Changing a nanobody against a Cytophagales SmpA/OmlA lipoprotein

The target was a lipoprotein SmpA/OmlA domain-containing protein from Cytophagales, possibly just one domain of it.

Target sequence: MRFISKISFCLLLLASSCTPPSSIGGLDLEIWRGDRGACKGQRAALEENLVSVKPGLLGKSSNEIGRLFGAPDIQQLGKRNLKTYIYFLESGPHCTDKKLVSQSKKAVFRFNAVSLLTEINIQQAMPE

Starting nanobody, numbered sequentially rather than by an antibody scheme: QVQLVESGGGLVQAGGSLRLSCAASGYTSSIVVIGWFRQAPGKEREGVAAMRLSDDLPLYADSVKGRFTISRDKGKNTVYLQMDSLKPEDTATYYCAAMEVTRSGTAKYHWGQGTQVTVSS

The predicted pose of the binder on its target:
């Protein structure tokens, strides 16, 4: 039993001492995480910075993306159970009712079967 | 240009083991992941295991966790897939793949020619 306790204790200490990064490249992650659903209208100004850091994000795990960008506004299990994180860039109907599907501009993060980020697309249509 | 050559495939009975090797050459700094995909007849190619080159982080598809182990020998530029407790469902052509991140922020895959794994019941 002591091996499990030592590993768990060390992991908990590391997690409790860390704060999420405030930025990556030129992208302000504090503003990003604070504007869930883009409902404060702040994420739209971050779109250019997201595009610029996009190459450095490919190959990160879904857990790493969640630590950086916060919980996705929508998480989908798509075809073949592949994970998709959706972050709105513009406000819309989803801001008044979370169950409403919105055609507002969004960043779509697609992960492969081993949960590595392989694609980020910015689009205004319903994600597939 | 990166080149990938797989070896170690074969015929094995269910419950058996195989070790695949991927000899890689011509790496560029834009290659961020090397790993294994598989394709069974009539199915789409699917990711099996991957290793992130920056920190040697191993990642697995749920269907192989606990049975397959990916590893790397940096001195030989070789990535291995140890496959234990093999099932007939693991029968496929196994491909080594390297993921390049382009300057435009897209993933580009480089593929080996594949090695056949057949698991008999």
């Amino acid at each position: 039993m002591r091996f499990i306790s030592k590993i768990s204790f060390c992991l908990l200490l590391l997690a409790s001492s860390c704060t999420p990064p405030s930025s990556i490249g030129g992208l302000d992650l504090e503003i990003w995480r604070g504007d869930r659903g883009a409902c404060k209208g702040q994420r739209a100004a971050l779109e250019e910075n997201l595009v610029s850091v996009k190459p450095g994000l490919l190959g990160k795990s879904s857990n790493e993306i969640g630590r950086l960008f916060g919980a996705p506004d929508i998480q989908q299990l798509g075809k073949r159970n592949l994970k998709t994180y959706i972050y709105f860039l513009e406000s819309g109907p989803h801001c008044t009712d979370k169950k409403l599907v919105s055609q507002s501009k969004k960043a779509v993060f697609r992960f492969n079967a081993v949960s590595l980020l392989t694609e980020i697309n910015i689009q205004q249509a319903m994600p597939e | 240009q990166v080149q990938l050559v797989e070896s170690g495939g074969g015929l094995v009975q269910a419950g058996g083991s195989l070790r695949l090797s991927c000899a890689a050459s011509g790496y560029t700094s834009s290659i961020v992941v090397i790993g294994w995909f598989r394709q069974a007849p009539g199915k789409e190619r699917e990711g099996v295991a991957a290793m992130r080159l920056s920190d040697d982080l191993p990642l697995y598809a749920d269907s192989v966790k606990g049975r397959f182990t990916i590893s790397r020998d940096k001195g030989k530029n070789t990535v291995y897939l140890q496959m234990d407790s093999l099932k007939p469902e693991d029968t496929a052509t196994y491909y080594c793949a390297a993921m390049e991140v382009t300057r435009s922020g897209t993933a580009k895959y480089h593929w080996g020619q594949g090695t056949q794994v057949t698991v008999s019941s």

The target's site included helical K54, P55 and E64, a loop spanning L58 to S61, and a stretch of strand and loop from N112 to N121, with R80 also contributing. All structures and shifts in binding were computed, and none was checked by measurement. Each design was built on the best so far, the incumbent, and compared with it.

We began with R52I+T106S+A107P. In the binder's CDR2, R52 formed a salt bridge with target E64 and a hydrogen bond to the target's G59 backbone. In CDR3, T106 and A107 brushed target L58, and A107 also grazed target T118. The design came out far behind in the prediction and could not be placed reliably. Losing the arginine's polar bonds was a plausible cause, though any of the changes might have contributed.

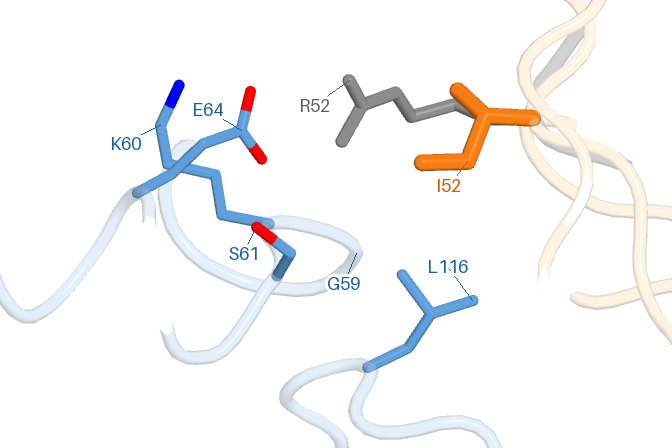
R52I overlaid on the earlier pose near target G59 and E64, with the old side chain gray, the new one orange and target residues blue. Only one of the repeated predictions is pictured each time, with dashes for its possible hydrogen bonds; the text follows the consensus of the predictions, so the two can differ.

R52G alone removed the side chain that reached target G59 and E64. Predicted affinity decreased sharply, and no dependable pose emerged. This suggested that the long, positive arginine anchored CDR2 at the acidic E64, although glycine may also have loosened the loop.

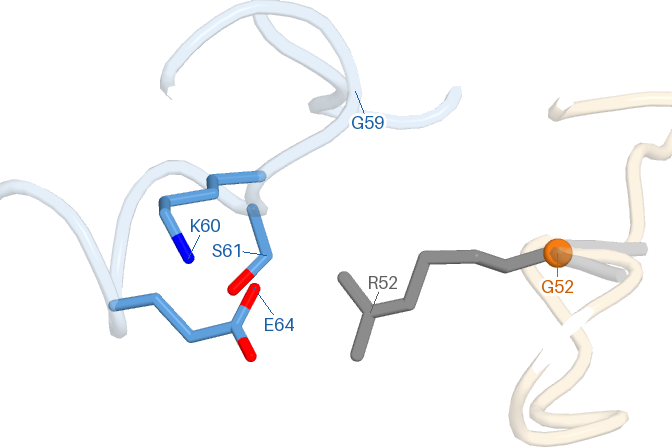
R52G overlaid on the earlier pose, beside target G59, K60, S61 and E64.

Next came L59N+T102F+S104W. Binder L59, in CDR2, rested against target V114 and L116, while CDR3's T102 and S104 skimmed target P55 and K54, respectively. The combination was computed to be highly unfavorable, leaving the binding mode uncertain. Polar asparagine probably suited the hydrophobic patch poorly, but the two new aromatics could also have crowded CDR3.

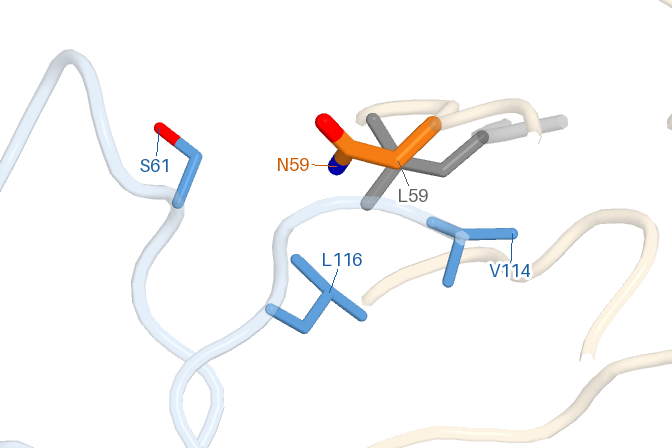
L59N beside target S61, V114 and L116.

G105A added a methyl group where CDR3 passed lightly over target K54, P55 and L58. It was predicted to be very harmful, and the complex had no convincing arrangement. Such a cost for one methyl suggested either tight space or a backbone shape that needed glycine.

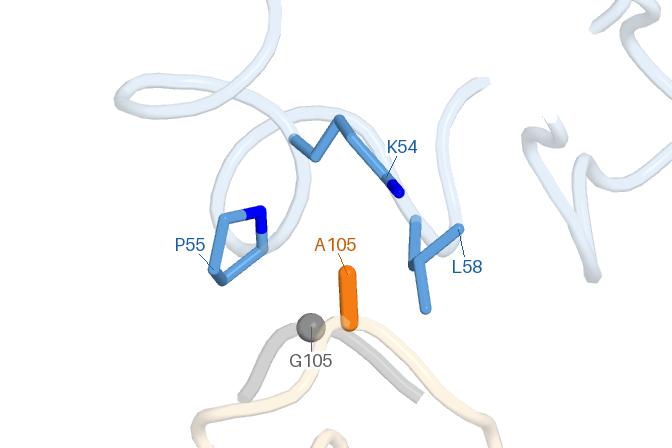
G105A beside target K54, P55 and L58.

With A107Q, a longer, polar side chain replaced the alanine that grazed target L58 and T118. This was expected to reduce affinity greatly. No trustworthy contacts could be read, but the position may have lacked room for glutamine.

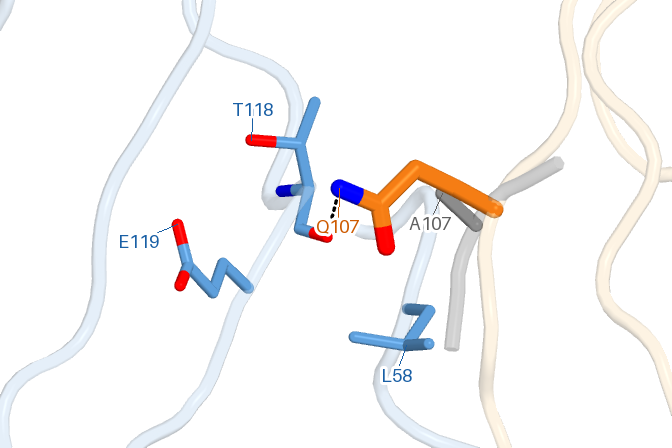
A107Q beside target L58, T118 and E119.

G105R put arginine at the glycine bordering target K54, P55 and L58. The prediction placed it far behind, without a settled pose. Positive charge near K54 might have hurt, but a need for glycine would explain the alanine result as well.

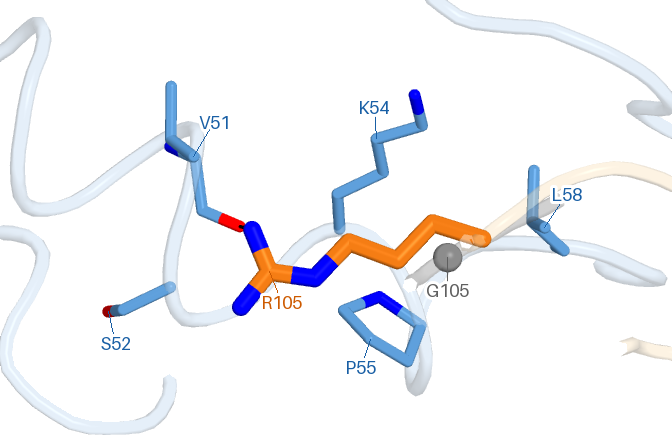
G105R near target K54, P55 and L58.

L59Y exchanged the leucine lying against target V114 and L116 for an aromatic residue. Predicted affinity increased greatly, and this design became the incumbent. Tyrosine kept both contacts and reached target S61, while binder M99 gained contact with target L58. The ring probably covered the hydrophobic patch more fully, with a polar tip suited to its edge.

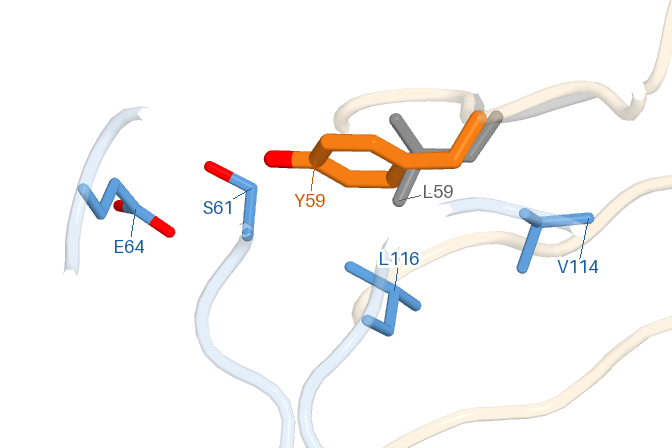
L59Y beside target S61, E64, V114 and L116.

In CDR1, V32T altered a valine that only brushed target L58. The change was computed to be strongly unfavorable. Threonine made no lasting contact with the target, but losing so light a touch hardly explained the result. The valine's nonpolar side chain may have supported the binder's own loops.

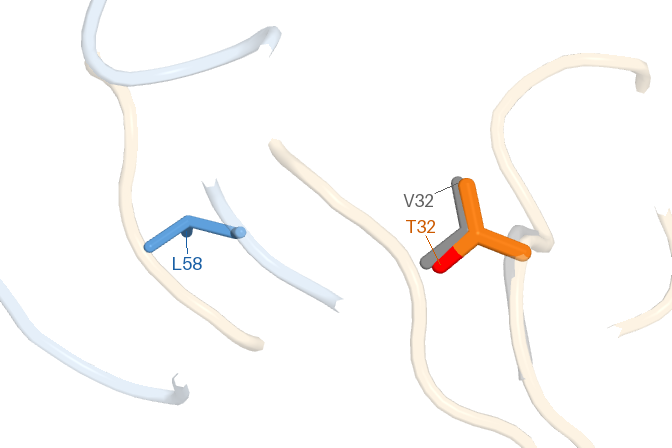
V32T beside target L58.

L57K+Y59L+Y109F followed. In CDR2, L57 had no persistent contact, and Y59 covered target S61, V114 and L116. In CDR3, Y109 lightly met target N112 and T118. This design came out behind in the prediction. Lysine only grazed S61 and E64, phenylalanine only grazed T118, and leucine retained just L116. Giving up tyrosine 59 was the likeliest cause, given its earlier benefit alone.

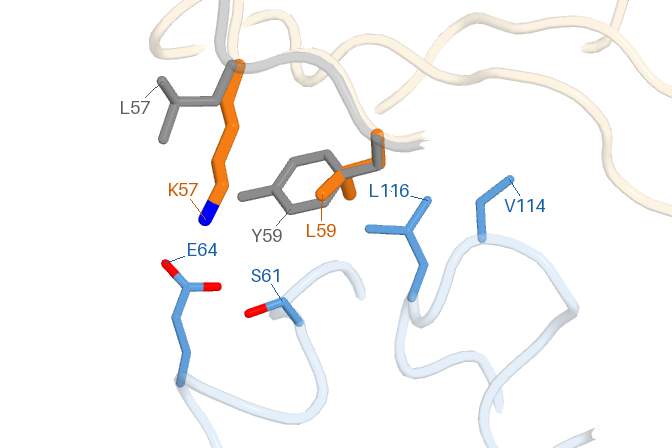
Y59L and L57K beside target S61, E64, V114 and L116.

G105R was then tested with Y59 present, again replacing the glycine near target K54, P55 and L58. Predicted affinity fell steeply, and the pose was unresolved. The improvement in CDR2 apparently could not compensate for a side chain here.

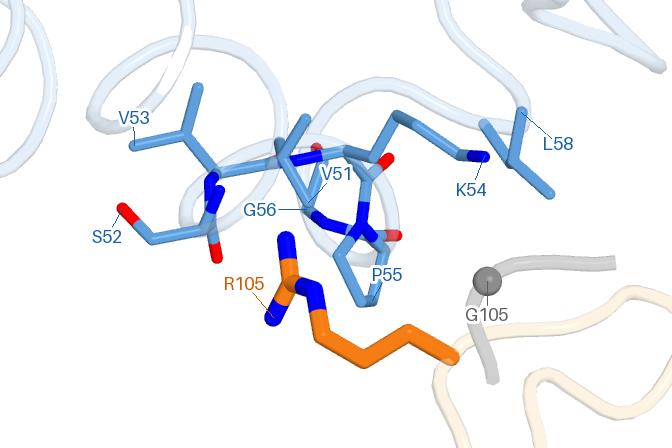
G105R overlaid on the earlier pose, near target K54, P55, G56 and L58.

T106I replaced a CDR3 threonine that skimmed target L58. It was predicted to be helpful and joined L59Y in the incumbent. Isoleucine lay against target E119, plausibly using the nonpolar stem of that glutamate. As a beta-branched residue, it may also have suited an extended backbone beside the target's strand.

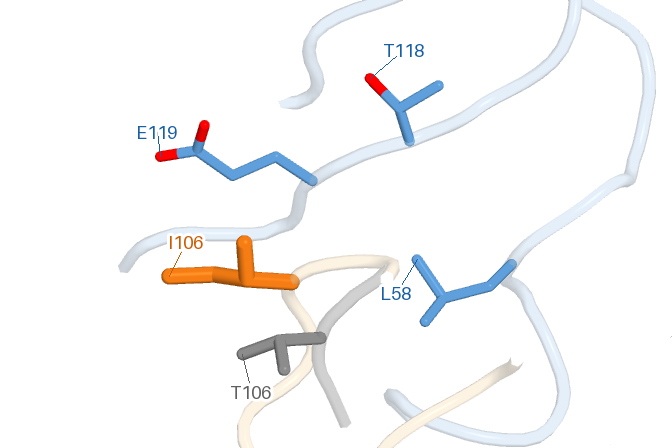
T106I beside target L58, T118 and E119.

S104T added a methyl to a CDR3 serine whose backbone now hydrogen-bonded to target K54. Predicted affinity stayed about level, and the incumbent stood. The bond survived, as one might expect of a backbone interaction, although binder Y59 lost contact with target S61.

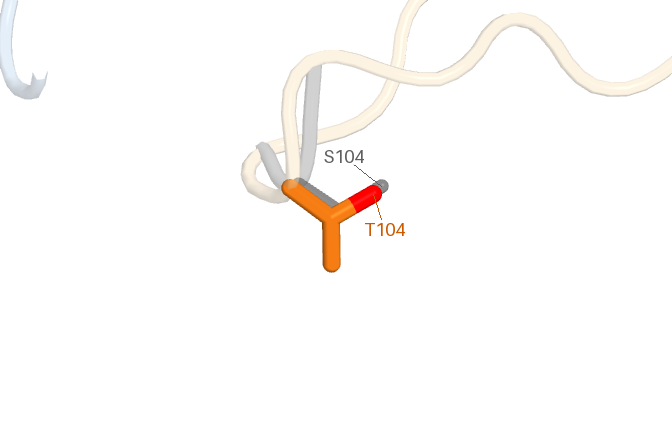
S104T, with no target residue near enough to be drawn.

Y59N+M99I+R103I changed the tyrosine on target S61, V114 and L116, along with two CDR3 residues: M99, against target L58, and R103, just reaching target P55. The set was expected to reduce affinity severely, and it yielded no reliable pose. Asparagine again probably left the hydrophobic patch poorly covered, though its effect was never isolated.

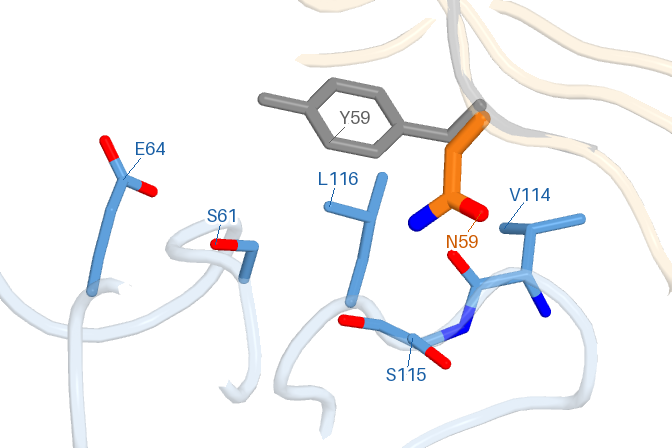
Y59N overlaid on the earlier pose, near target S61, V114 and L116.

Then came I31T+V101T+Y109F. CDR1's I31 had no regular target contact, while in CDR3, V101 leaned on target L58 and Y109 hydrogen-bonded to target N112. The design came out ahead in the prediction, and all three changes were carried forward. T31 remained clear of the target, T101 met both P55 and L58, and F109 traded the hydrogen bond for packing against T118. Closer packing may have helped, but no single change could take credit, and Y109F had also appeared in a losing combination.

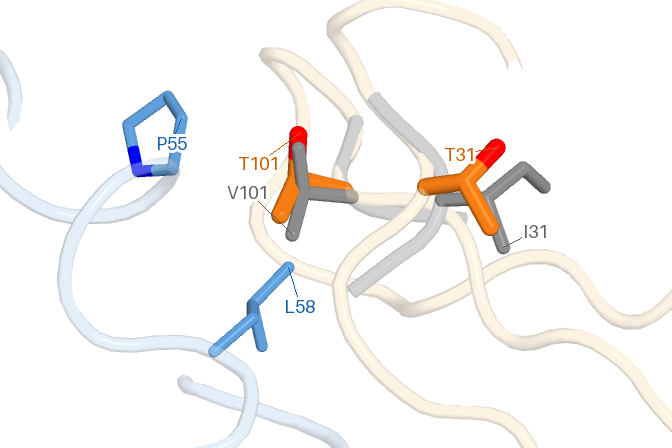
V101T and I31T, shown with target P55 and L58.

I34M+Y59L+R103E involved CDR1's I34, which lacked consistent target contact, Y59 on target S61, V114 and L116, and R103, which brushed target K54 and P55. Predicted affinity decreased. M34 gained no contact, E103 merely grazed P55 without pairing with K54, and L59 again held only L116. The shrunken contact at position 59 was the likeliest explanation.

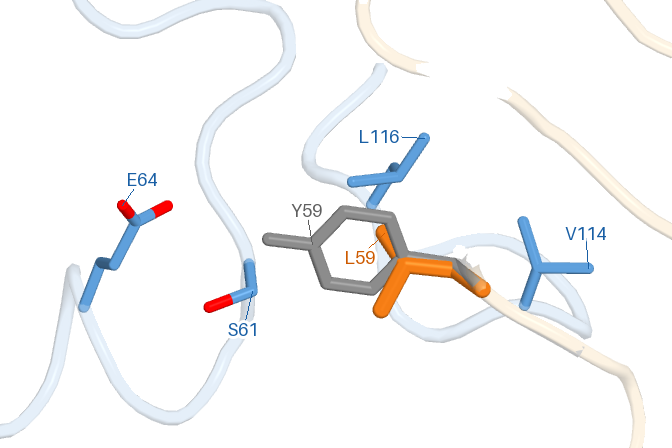
Y59L beside target S61, E64, V114 and L116.

R52G+Y59E+T101R replaced the arginine paired with target E64, the tyrosine on target S61, V114 and L116, and the threonine against target P55 and L58. It was computed to be very unfavorable. The salt bridge vanished, E59 kept only V114 and L116, and R101 still met P55 and L58. Binder E44 gained contact with target R80, but binder A61 and M99 came away from target A113 and L58, respectively. Losing the arginine anchor and putting a charge on the hydrophobic patch probably both contributed.

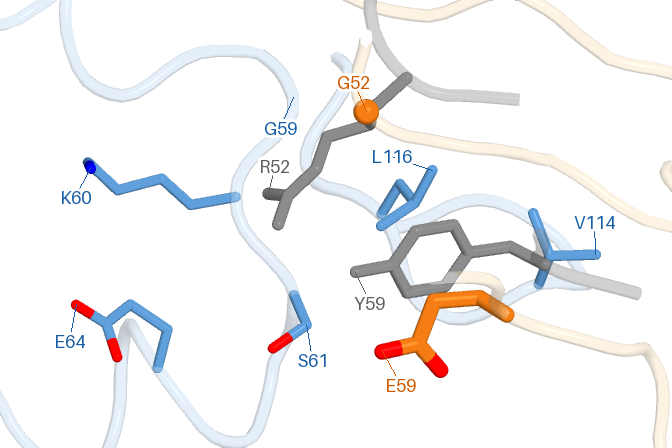
Y59E and R52G near target G59, S61, E64, V114 and L116.

The best design overall carried I31T+L59Y+V101T+T106I+Y109F. It came out far ahead of the start in the prediction, with a confidently modelled interface.

Its sequence: QVQLVESGGGLVQAGGSLRLSCAASGYTSSTVVIGWFRQAPGKEREGVAAMRLSDDLPYYADSVKGRFTISRDKGKNTVYLQMDSLKPEDTATYYCAAMETTRSGIAKFHWGQGTQVTVSS

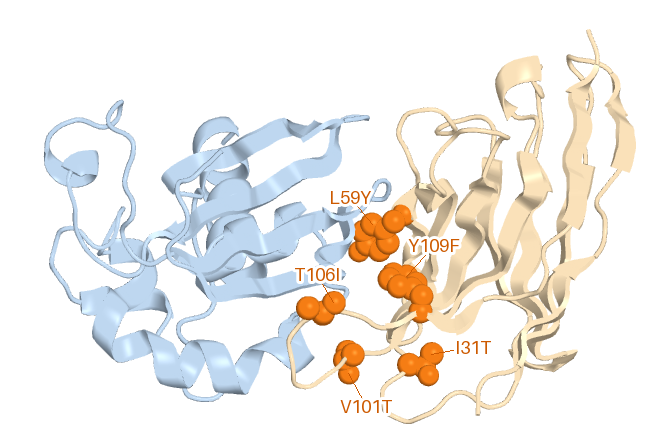
The whole final complex, with the target pale blue, the binder pale orange and side chains that differ from the start as orange spheres.

So what did this target want? In CDR2, the predictions favored arginine at 52, paired with target E64, and tyrosine at 59, covering target S61, V114 and L116. Binder V33 also lay against L116, and framework E46 formed a salt bridge with target R80, despite the like charge of binder K43 nearby.

In CDR3, they favored glycine at 105, isoleucine at 106 against target E119, and a small alanine at 107. The backbones of binder G105 and A107 hydrogen-bonded to those of target I120 and T118, suggesting strand-like pairing that larger side chains at those two positions could disturb. Binder M99 and T101 covered target L58, and F109 rested on target T118, though none was tested alone. Position 104 accepted serine or threonine.

The predictions argued against removing R52, adding a side chain at 105, putting glutamine at 107 or making V32 polar. They also disfavored leucine at 59 and, less certainly, asparagine or glutamate there.